The target was the PID domain of the zebrafish cerebral cavernous malformations protein 2 homolog: LNDYIEKEVKYLGQLTSVPGYLNPSSRTEVLQLIDNARKSHQLAGQLTSEQDAVVSLSAYNVKLVWRDGEDIILRVPIHDIAAVSYIRDDSLHLVVLKTAQEPGGSPCHSTEMSKSPTLSSLSESGAVLVEVCCLLVLAVDNKAAAEELCLLLSQVFQIVYTESTIDFLDRAIFDGATTPTRHLSIYS

The starting design was an 88-residue minibinder: HRPLIEDEDGEEDVLFIDALKVRQPKHRQIAAALFRDFLRAWREGDRRSADMYWRKLLALRDLAALDGVHFSPERLRALDAYERERNQ

Structure prediction before any mutation:
């Protein structure tokens, strides 16, 4: 995917510090978070032209830009996106992206292992730390627009993951000296 | 007309793309292709190709494990057996 694709959306906002175990395919869980965030004004409560934005999809990132003023809202590297969900709430067509909260951080394990000792690093106080993620909340005009956006992201995922894996493996051959494995041969 | 738009008996309008579930099959597909070529090169005595595939498989083992995709014990034993042979 050498070109990028632009789609018009409305940007409702971003939720941070969402538990990493959130199941983004669960309509109930996601809508409860979104409804609470709209009531507390963390997300836009109304969809007016003030929310108009353009999402640009490329092999490198998802970029959001305000339609008016052209200010960049955010960029999310493709590898930081854990999931994309389309959820309909009455006449509202939501596209929600679950993303890593820190660049290059764990984008979340969709997991049955909530609060596992292996998932949480113990702090110096011994408290269990829970990984967190972000939810990027967009709205589109109809189901067809949501399906198109989700399918485009799925295509981007497939291309990026195949190419990045092949590139990684090719580099491991040539950069094997930079990731040395202790060899028990007489040459090491 | 799609059930997700036309509000019908089901009511659940959800479409879900899980990036992990896209990555996992890709790891498995690439692993299968590399193992096939690795085992062929090893059997045929093509040491240069077998070394190349073996190094790629070691890297893929580690990368795929981050996504919860683990090589079978049989495959892991094959990688170890090749390493022992090349160190002789």
């Amino acid at each position: 995917l050498n070109d990028y694709i632009e789609k018009e959306v409305k940007y409702l906002g971003q939720l941070t510090s969402v538990p990493g175990y959130l199941n983004p395919s669960s309509r109930t869980e996601v809508l409860q978070l979104i409804d609470n965030a709209r009531k507390s004004h963390q997300l836009a409560g109304q969809l007016t032209s003030e929310q108009d934005a353009v999402v640009s999809l490329s092999a490198y990132n998802v970029k959001l830009v305000w339609r008016d003023g052209e200010d960049i809202i955010l960029r999310v590297p493709i590898h930081d996106i854990a999931a994309v969900s389309y959820i309909r709430d009455d006449s509202l067509h939501l596209v929600v992206l679950k993303t890593a909260q820190e660049p290059g951080g764990s984008p979340c394990h969709s997991t049955e292992m909530s609060k596992s000792p292996t998932l949480s690093s113990l702090s110096e106080s011994g408290a269990v730390l829970v990984e967190v993620c972000c939810l990027l909340v967009l709205a589109v005009d109809n189901k067809a627009a949501a399906e198109e956006l989700c399918l485009l992201l799925s295509q981007v995922f497939q291309i990026v993951y195949t190419e990045s894996t092949i590139d990684f493996l090719d580099r491991a051959i040539f950069d094997g000296a930079t990731t040395p494995t202790r060899h028990l041969s007489i040459y090491s | 007309h799609r059930p997700l738009i036309e509000d019908e008996d089901g009511e659940e309008d959800v479409l879900f793309i899980d990036a992990l579930k896209v990555r996992q099959p890709k790891h498995r597909q690439i692993a299968a292709a590399l193992f096939r070529d690795f085992l062929r090169a090893w059997r045929e005595g093509d040491r240069r190709s077998a070394d190349m595939y073996w190094r790629k498989l070691l890297a893929l083992r580690d990368l795929a494990a981050l996504d919860g995709v683990h090589f079978s014990p049989e495959r892991l034993r094959a990688l170890d057996a090749y390493e022992r042979e090349r160190n002789q």

The site had two main parts. The binder's first strand paired with a target strand running from A82 to R88, laying side chains against a neighbouring target helix around S154 and F157. The binder's helices covered a largely hydrophobic stretch of the target from Y161 to I173. All structures and binding changes here came from a prediction model, and none was measured.

## Variant 1: position 25

With P to W at position 25, the binder was expected to bind more tightly. The proline, in the binder's first helix, had made no lasting contact, whereas tryptophan lay against target Q158. The pose shifted, and binder K26 gained a hydrogen bond to target T162. Removing a helix-disrupting proline may have mattered as much as adding the ring. This variant became the current lead.

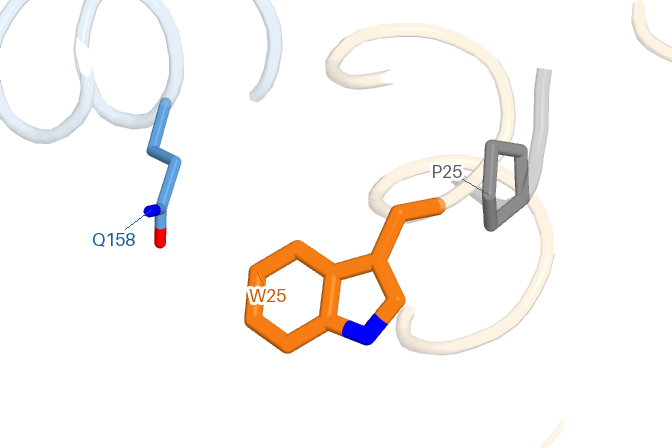
P to W at position 25 beside target Q158, with the old side chain gray, the new one orange and target residues blue. The close-ups each come from a single predicted structure, whose polar contacts are dashed; the text follows the consensus of the predictions, so the two can differ.

## Variant 2: position 14

Given V to H at position 14, the current lead was predicted to be slightly outperformed. On the binder's strand, valine had touched target R27. In a shifted pose, histidine met target S25 and I87 and hydrogen-bonded to the S25 backbone, so a ring may have fitted this spot a little better. The replacement was carried forward.

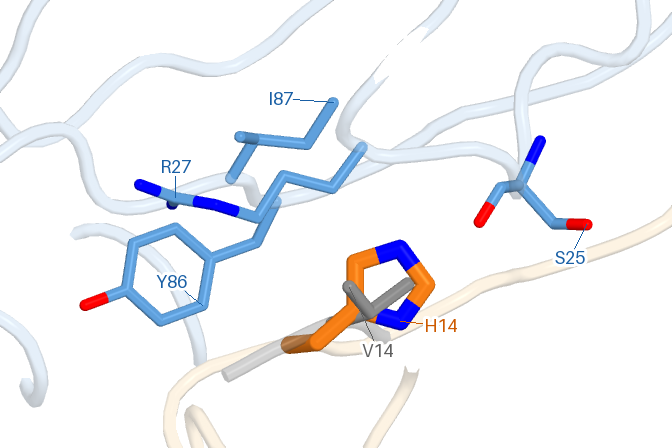
V to H at position 14, with target S25, R27, Y86 and I87.

## Variant 3: position 17

I to Y at position 17 was assessed, and the modelled binder fell far short of the current lead. Isoleucine had paired its backbone with target V84 and rested against S154 and F157. Tyrosine kept those contacts and reached target A83, but the pose moved and binder L15 lost target C150. The space between the target's strand and helix was probably too tight for a bulky, polar-tipped ring.

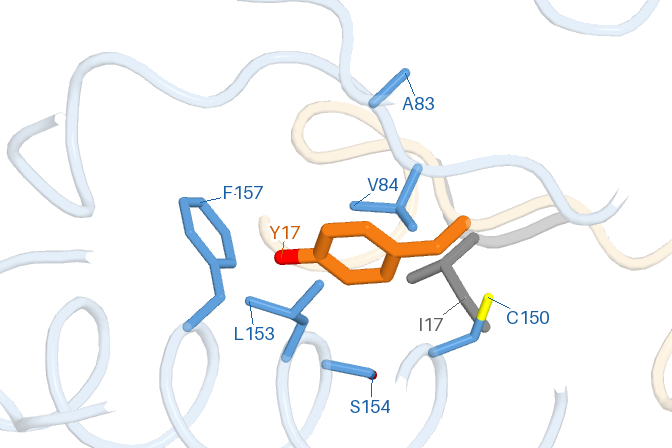
I to Y at position 17, with target A83, V84, S154 and F157.

## Variant 4: positions 7, 30 and 56

With D to E at position 7, I to M at position 30 and K to N at position 56, far weaker binding was expected. Binder D7 had only grazed the target, but I30 had touched target T165, and K56 had engaged target L169, D170 and I173. The variant could not be placed reliably, so its contacts offered no explanation, and no single replacement could be blamed.

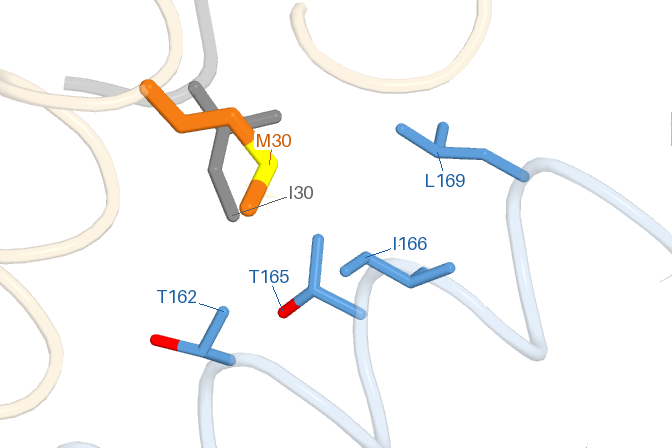
I to M at position 30, with target T162, T165, I166 and L169.

## Variant 5: position 17

After I to V at position 17, the current lead was predicted to be matched. Valine preserved the backbone pairing with target V84 and nestled among V84, C150, S154 and F157. A compact, branched, strand-friendly side chain apparently sufficed, though the replacement was not adopted here.

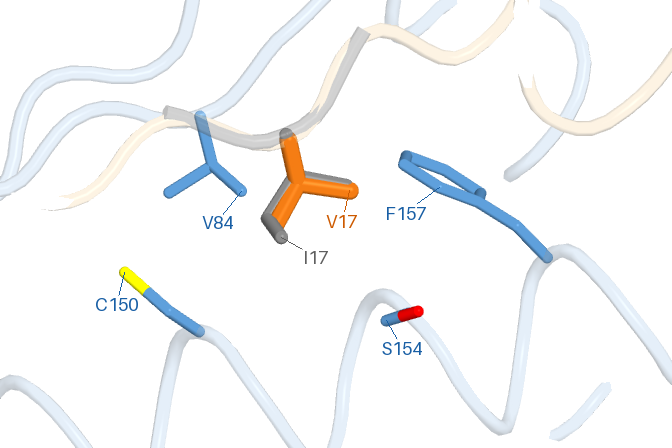
I to V at position 17, with target V84, C150, S154 and F157.

## Variant 6: positions 9, 17 and 56

Assessed together, D to W at position 9, I to M at position 17 and K to L at position 56 heavily underperformed the current lead in the prediction. They removed the charges that had paired with target R27 and D170, and put a longer, unbranched chain at the position facing target F157. No trustworthy pose emerged, leaving the cause unresolved.

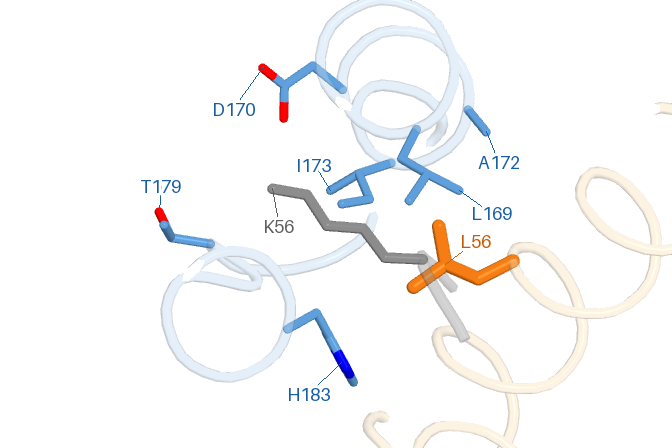
K to L at position 56, with target L169, D170, A172 and I173.

## Variant 7: position 16

With F to V at position 16, the binder was expected to bind about as tightly. From the binder's strand, phenylalanine had covered target P24, S25 and A83, while valine reached only S25. The ring's extra coverage seemed dispensable, and the current lead stayed.

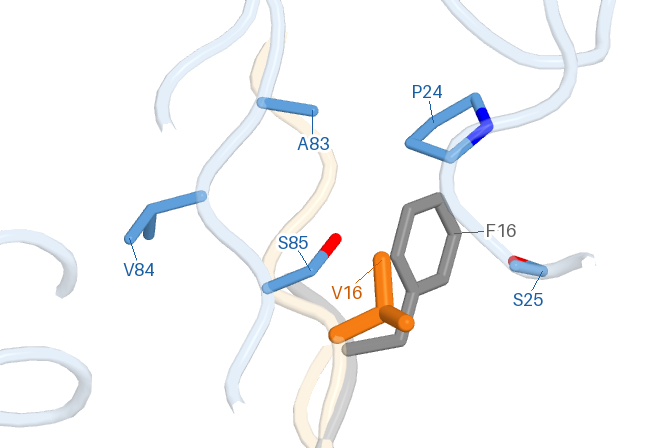
F to V at position 16, with target P24, S25 and A83.

## Variant 8: positions 14, 20 and 23

Given H to W at position 14, L to M at position 20 and R to W at position 23, the current lead was predicted to be equalled. Binder W14 only brushed target S25 and I87, where histidine had sat closely. In the first helix, M20 reached target H109, and W23 added target H79 while keeping Y161. Gains and losses may have cancelled, or each may have been small.

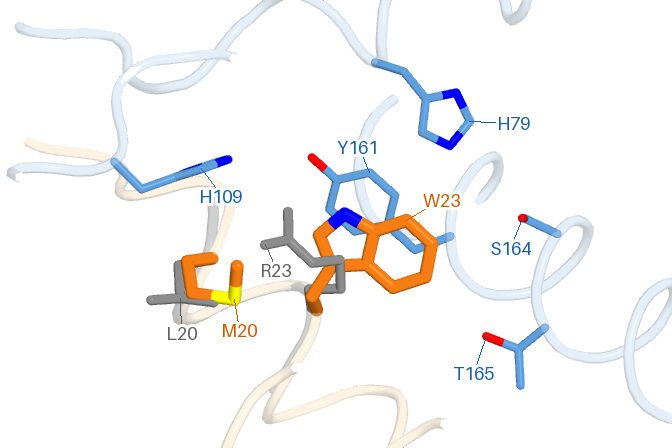
R to W at position 23 and L to M at position 20, with target H79, H109 and Y161.

## Variant 9: position 14

H to F at position 14 was assessed, and the modelled binder performed like the current lead. Phenylalanine gave up the hydrogen bond to target S25 but lay against S25, R27 and I87. This suggested that a ring could serve here without that bond. Histidine was retained.

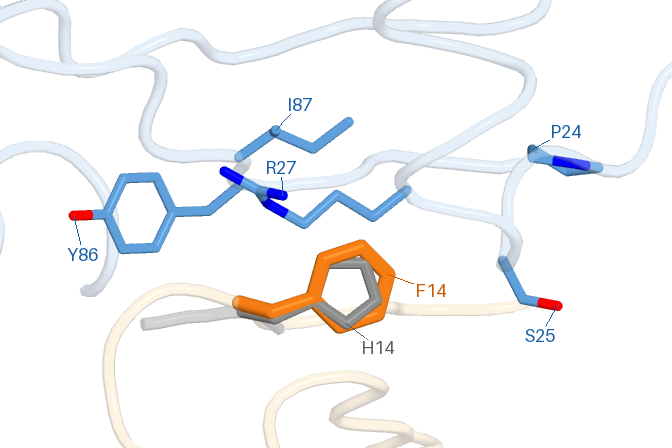
H to F at position 14, with target S25, R27 and I87.

## Variant 10: position 65

With A to R at position 65, expected binding was essentially unchanged. Neither residue held a contact with the target from this part of the second helix, so the new charge presumably had no partner there.

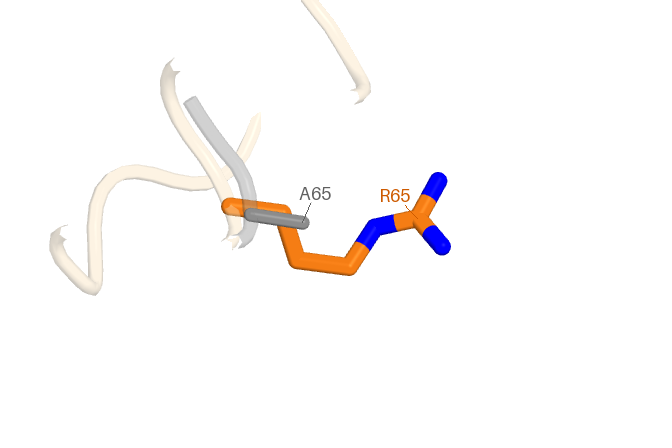
A to R at position 65, with no target residue near enough to draw.

## Variant 11: position 59

Against A to F at position 59, the current lead was predicted to remain the better binder. Alanine, in the second helix, had skimmed target F168, L169 and A172. Phenylalanine pressed on target A172, I173 and A177, while binder D9 came near the like-charged target D90. The added bulk may have disturbed the wider fit despite making closer local contact.

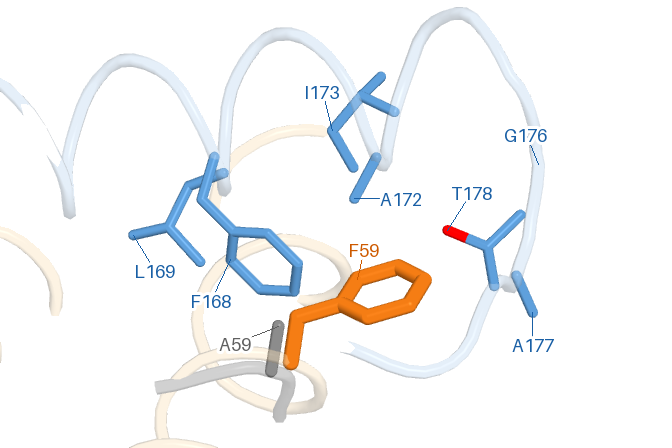
A to F at position 59, with target F168, L169, A172, I173 and A177.

## Variant 12: position 56

Assessed alone, K to L at position 56 performed like the current lead in the prediction. The pose shifted and the salt bridge to target D170 disappeared, but leucine still covered target L169 and I173. Lysine's hydrocarbon stem may therefore have mattered more than its charge, and this replacement alone did not account for variant 6.

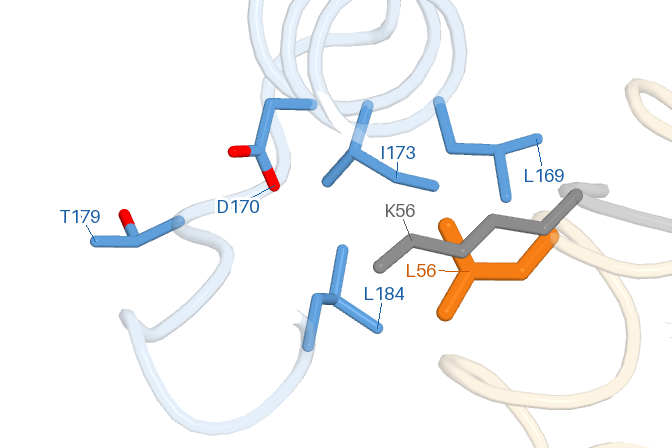
K to L at position 56, with target L169, D170, I173 and L184.

## Variant 13: position 11

With E to W at position 11, the binder was expected to hold on about as well. The loop glutamate had leaned on target R27, whereas tryptophan merely grazed target K143. The large ring apparently found no pocket to fill.

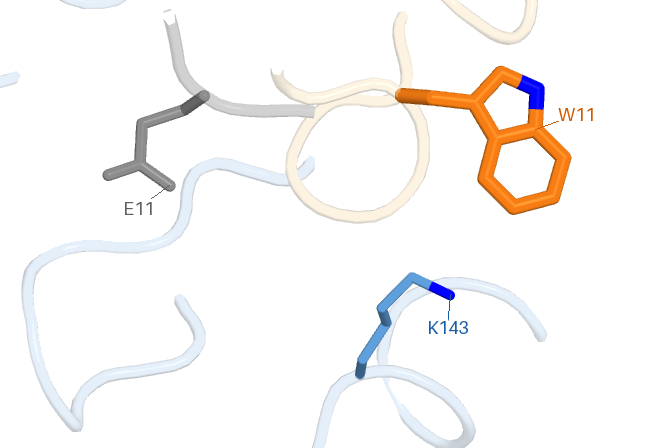
E to W at position 11 near target K143, with the old binder overlaid on the new pose.

## Variant 14: position 7

After D to H at position 7, the current lead was matched in computed binding. Aspartate had lightly touched target S25 and R27, and histidine found no regular partner. This loop position seemed to contribute little.

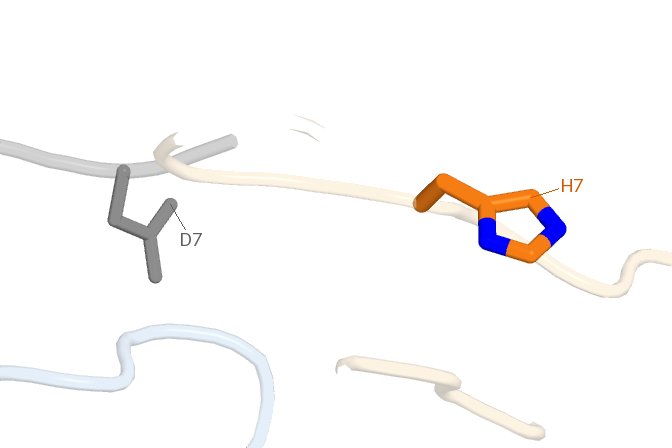
D to H at position 7, with the old binder overlaid on the new pose and no target residue near enough to draw.

## Variant 15: positions 7, 15 and 17

D to R at position 7, L to P at position 15 and I to V at position 17 were assessed together, and the modelled binder underperformed the current lead. Binder R7 formed a salt bridge with target E147 but approached the positive K143. P15 kept a backbone bond to target Y86 yet lost leucine's contacts with target E147 and C150. V17 sat as it had when tolerated alone. Proline, which lacks a backbone NH and suits strands poorly, was a plausible cause but was never isolated.

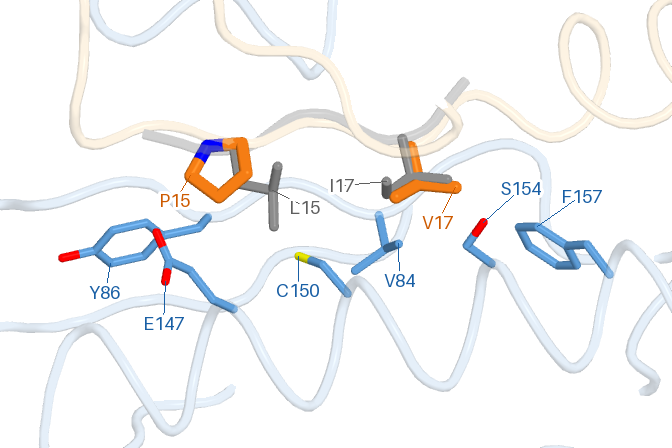
I to V at position 17 and L to P at position 15, with target V84, Y86, E147, C150 and F157.

## Variant 16: positions 16, 17 and 26

With F to V at position 16, I to V at position 17 and K to V at position 26, the binder was expected to bind more tightly. V16 kept only target S25, and V17 added packing against target V84 and C150. In the first helix, lysine had touched target Q158 and Y161 and hydrogen-bonded to T162; valine instead sat against Y161 and T162.

Both strand replacements had been neutral alone, hinting that a compact hydrophobic residue suited position 26, although the combination could have been responsible. All three entered the current lead.

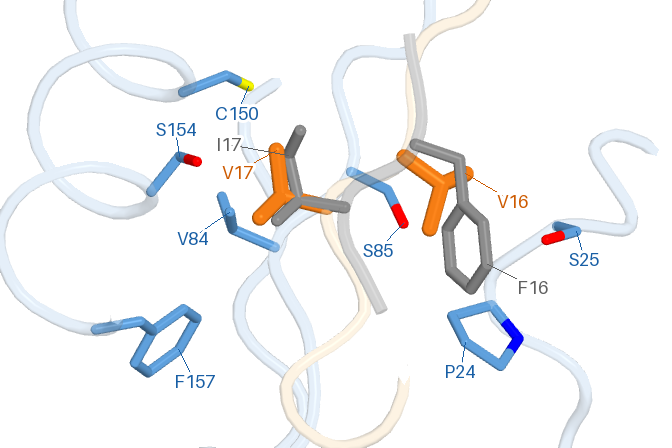
I to V at position 17 and F to V at position 16, with target S25, V84, C150, S154 and F157.

## Variant 17: position 56

Given K to L at position 56 on this new background, the current lead was again predicted to be matched. Leucine kept target L169 and I173, lost the salt bridge to D170 and reached T181. The charge again seemed optional, but lysine stayed.

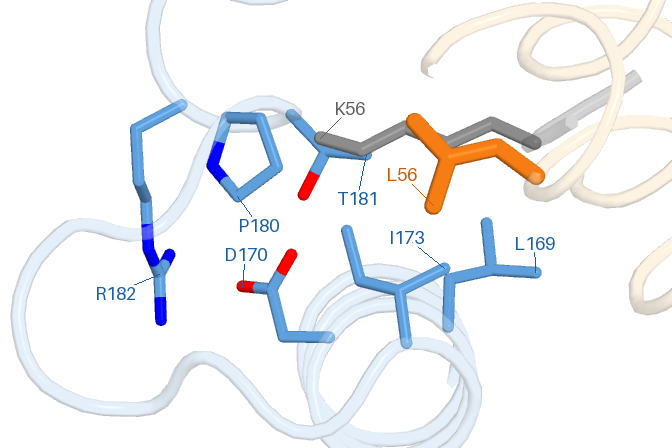
K to L at position 56, with target L169, D170, I173 and T181.

## Variant 18: positions 6, 34 and 36

Assessed as a set, E to H at position 6, L to W at position 34 and R to N at position 36 fell behind the current lead in predicted binding. Binder positions 6 and 36 had no stable target contact before or after. In the first helix, W34 leaned on target L169, which leucine had only brushed, while the pose shifted and binder K56 lost that same residue. Crowding was possible, but the other replacements could not be excluded.

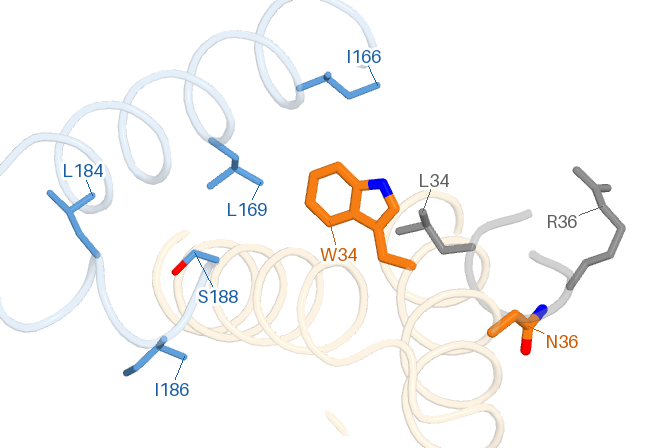
L to W at position 34 and R to N at position 36, with target I166, L169 and L184.

## Variant 19: position 1

With H to Y at position 1, the binder was expected to bind about as tightly. The terminal histidine had no settled contact, and tyrosine only skimmed target Q155 and Q158, probably too lightly to matter. It was not kept.

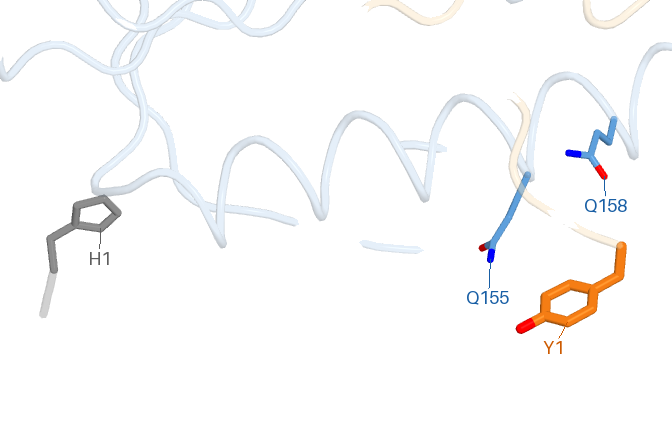
H to Y at position 1 near target Q155 and Q158, with the old binder overlaid on the new pose.

## What the target favored

The best design was variant 16, which carried H14, V16, V17, W25 and V26 and was predicted to bind far better than the start: HRPLIEDEDGEEDHLVVDALKVRQWVHRQIAAALFRDFLRAWREGDRRSADMYWRKLLALRDLAALDGVHFSPERLRALDAYERERNQ

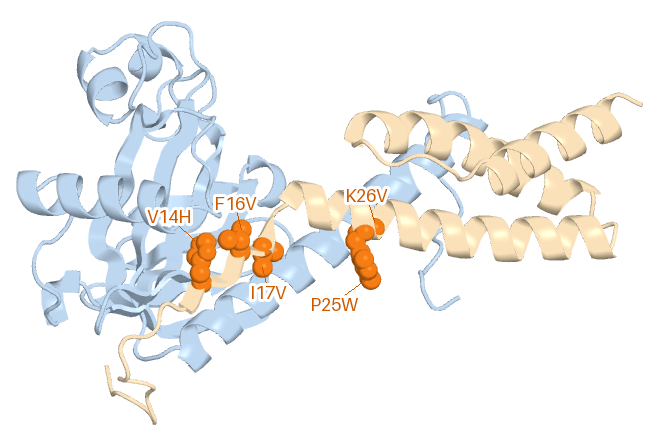
The final complex, with the target pale blue, the binder pale orange and side chains that differ from the start as orange spheres.

The predictions favored a binder whose backbone at D13, L15, V17 and A19 paired with target R88, Y86, V84 and A82, respectively. Along that strand, they favored histidine or phenylalanine at position 14, leucine at 15 reaching toward target C150, and isoleucine or valine at 17. Position 16 accepted either phenylalanine or valine.

In the helices, the best predicted arrangement set binder V22, W25, V26 and I30 along the target from F157 to T165, with K56, L60 and L63 covering target F168, L169 and I173. Hydrocarbon surface appeared to be the common requirement, and lysine or leucine could supply it at position 56.

Single replacements in the binder's opening loop or at position 65 brought no predicted benefit. The predictions argued against tyrosine at position 17 and phenylalanine at 59 and, less certainly because they came with other replacements, against proline at 15 and tryptophan at 34.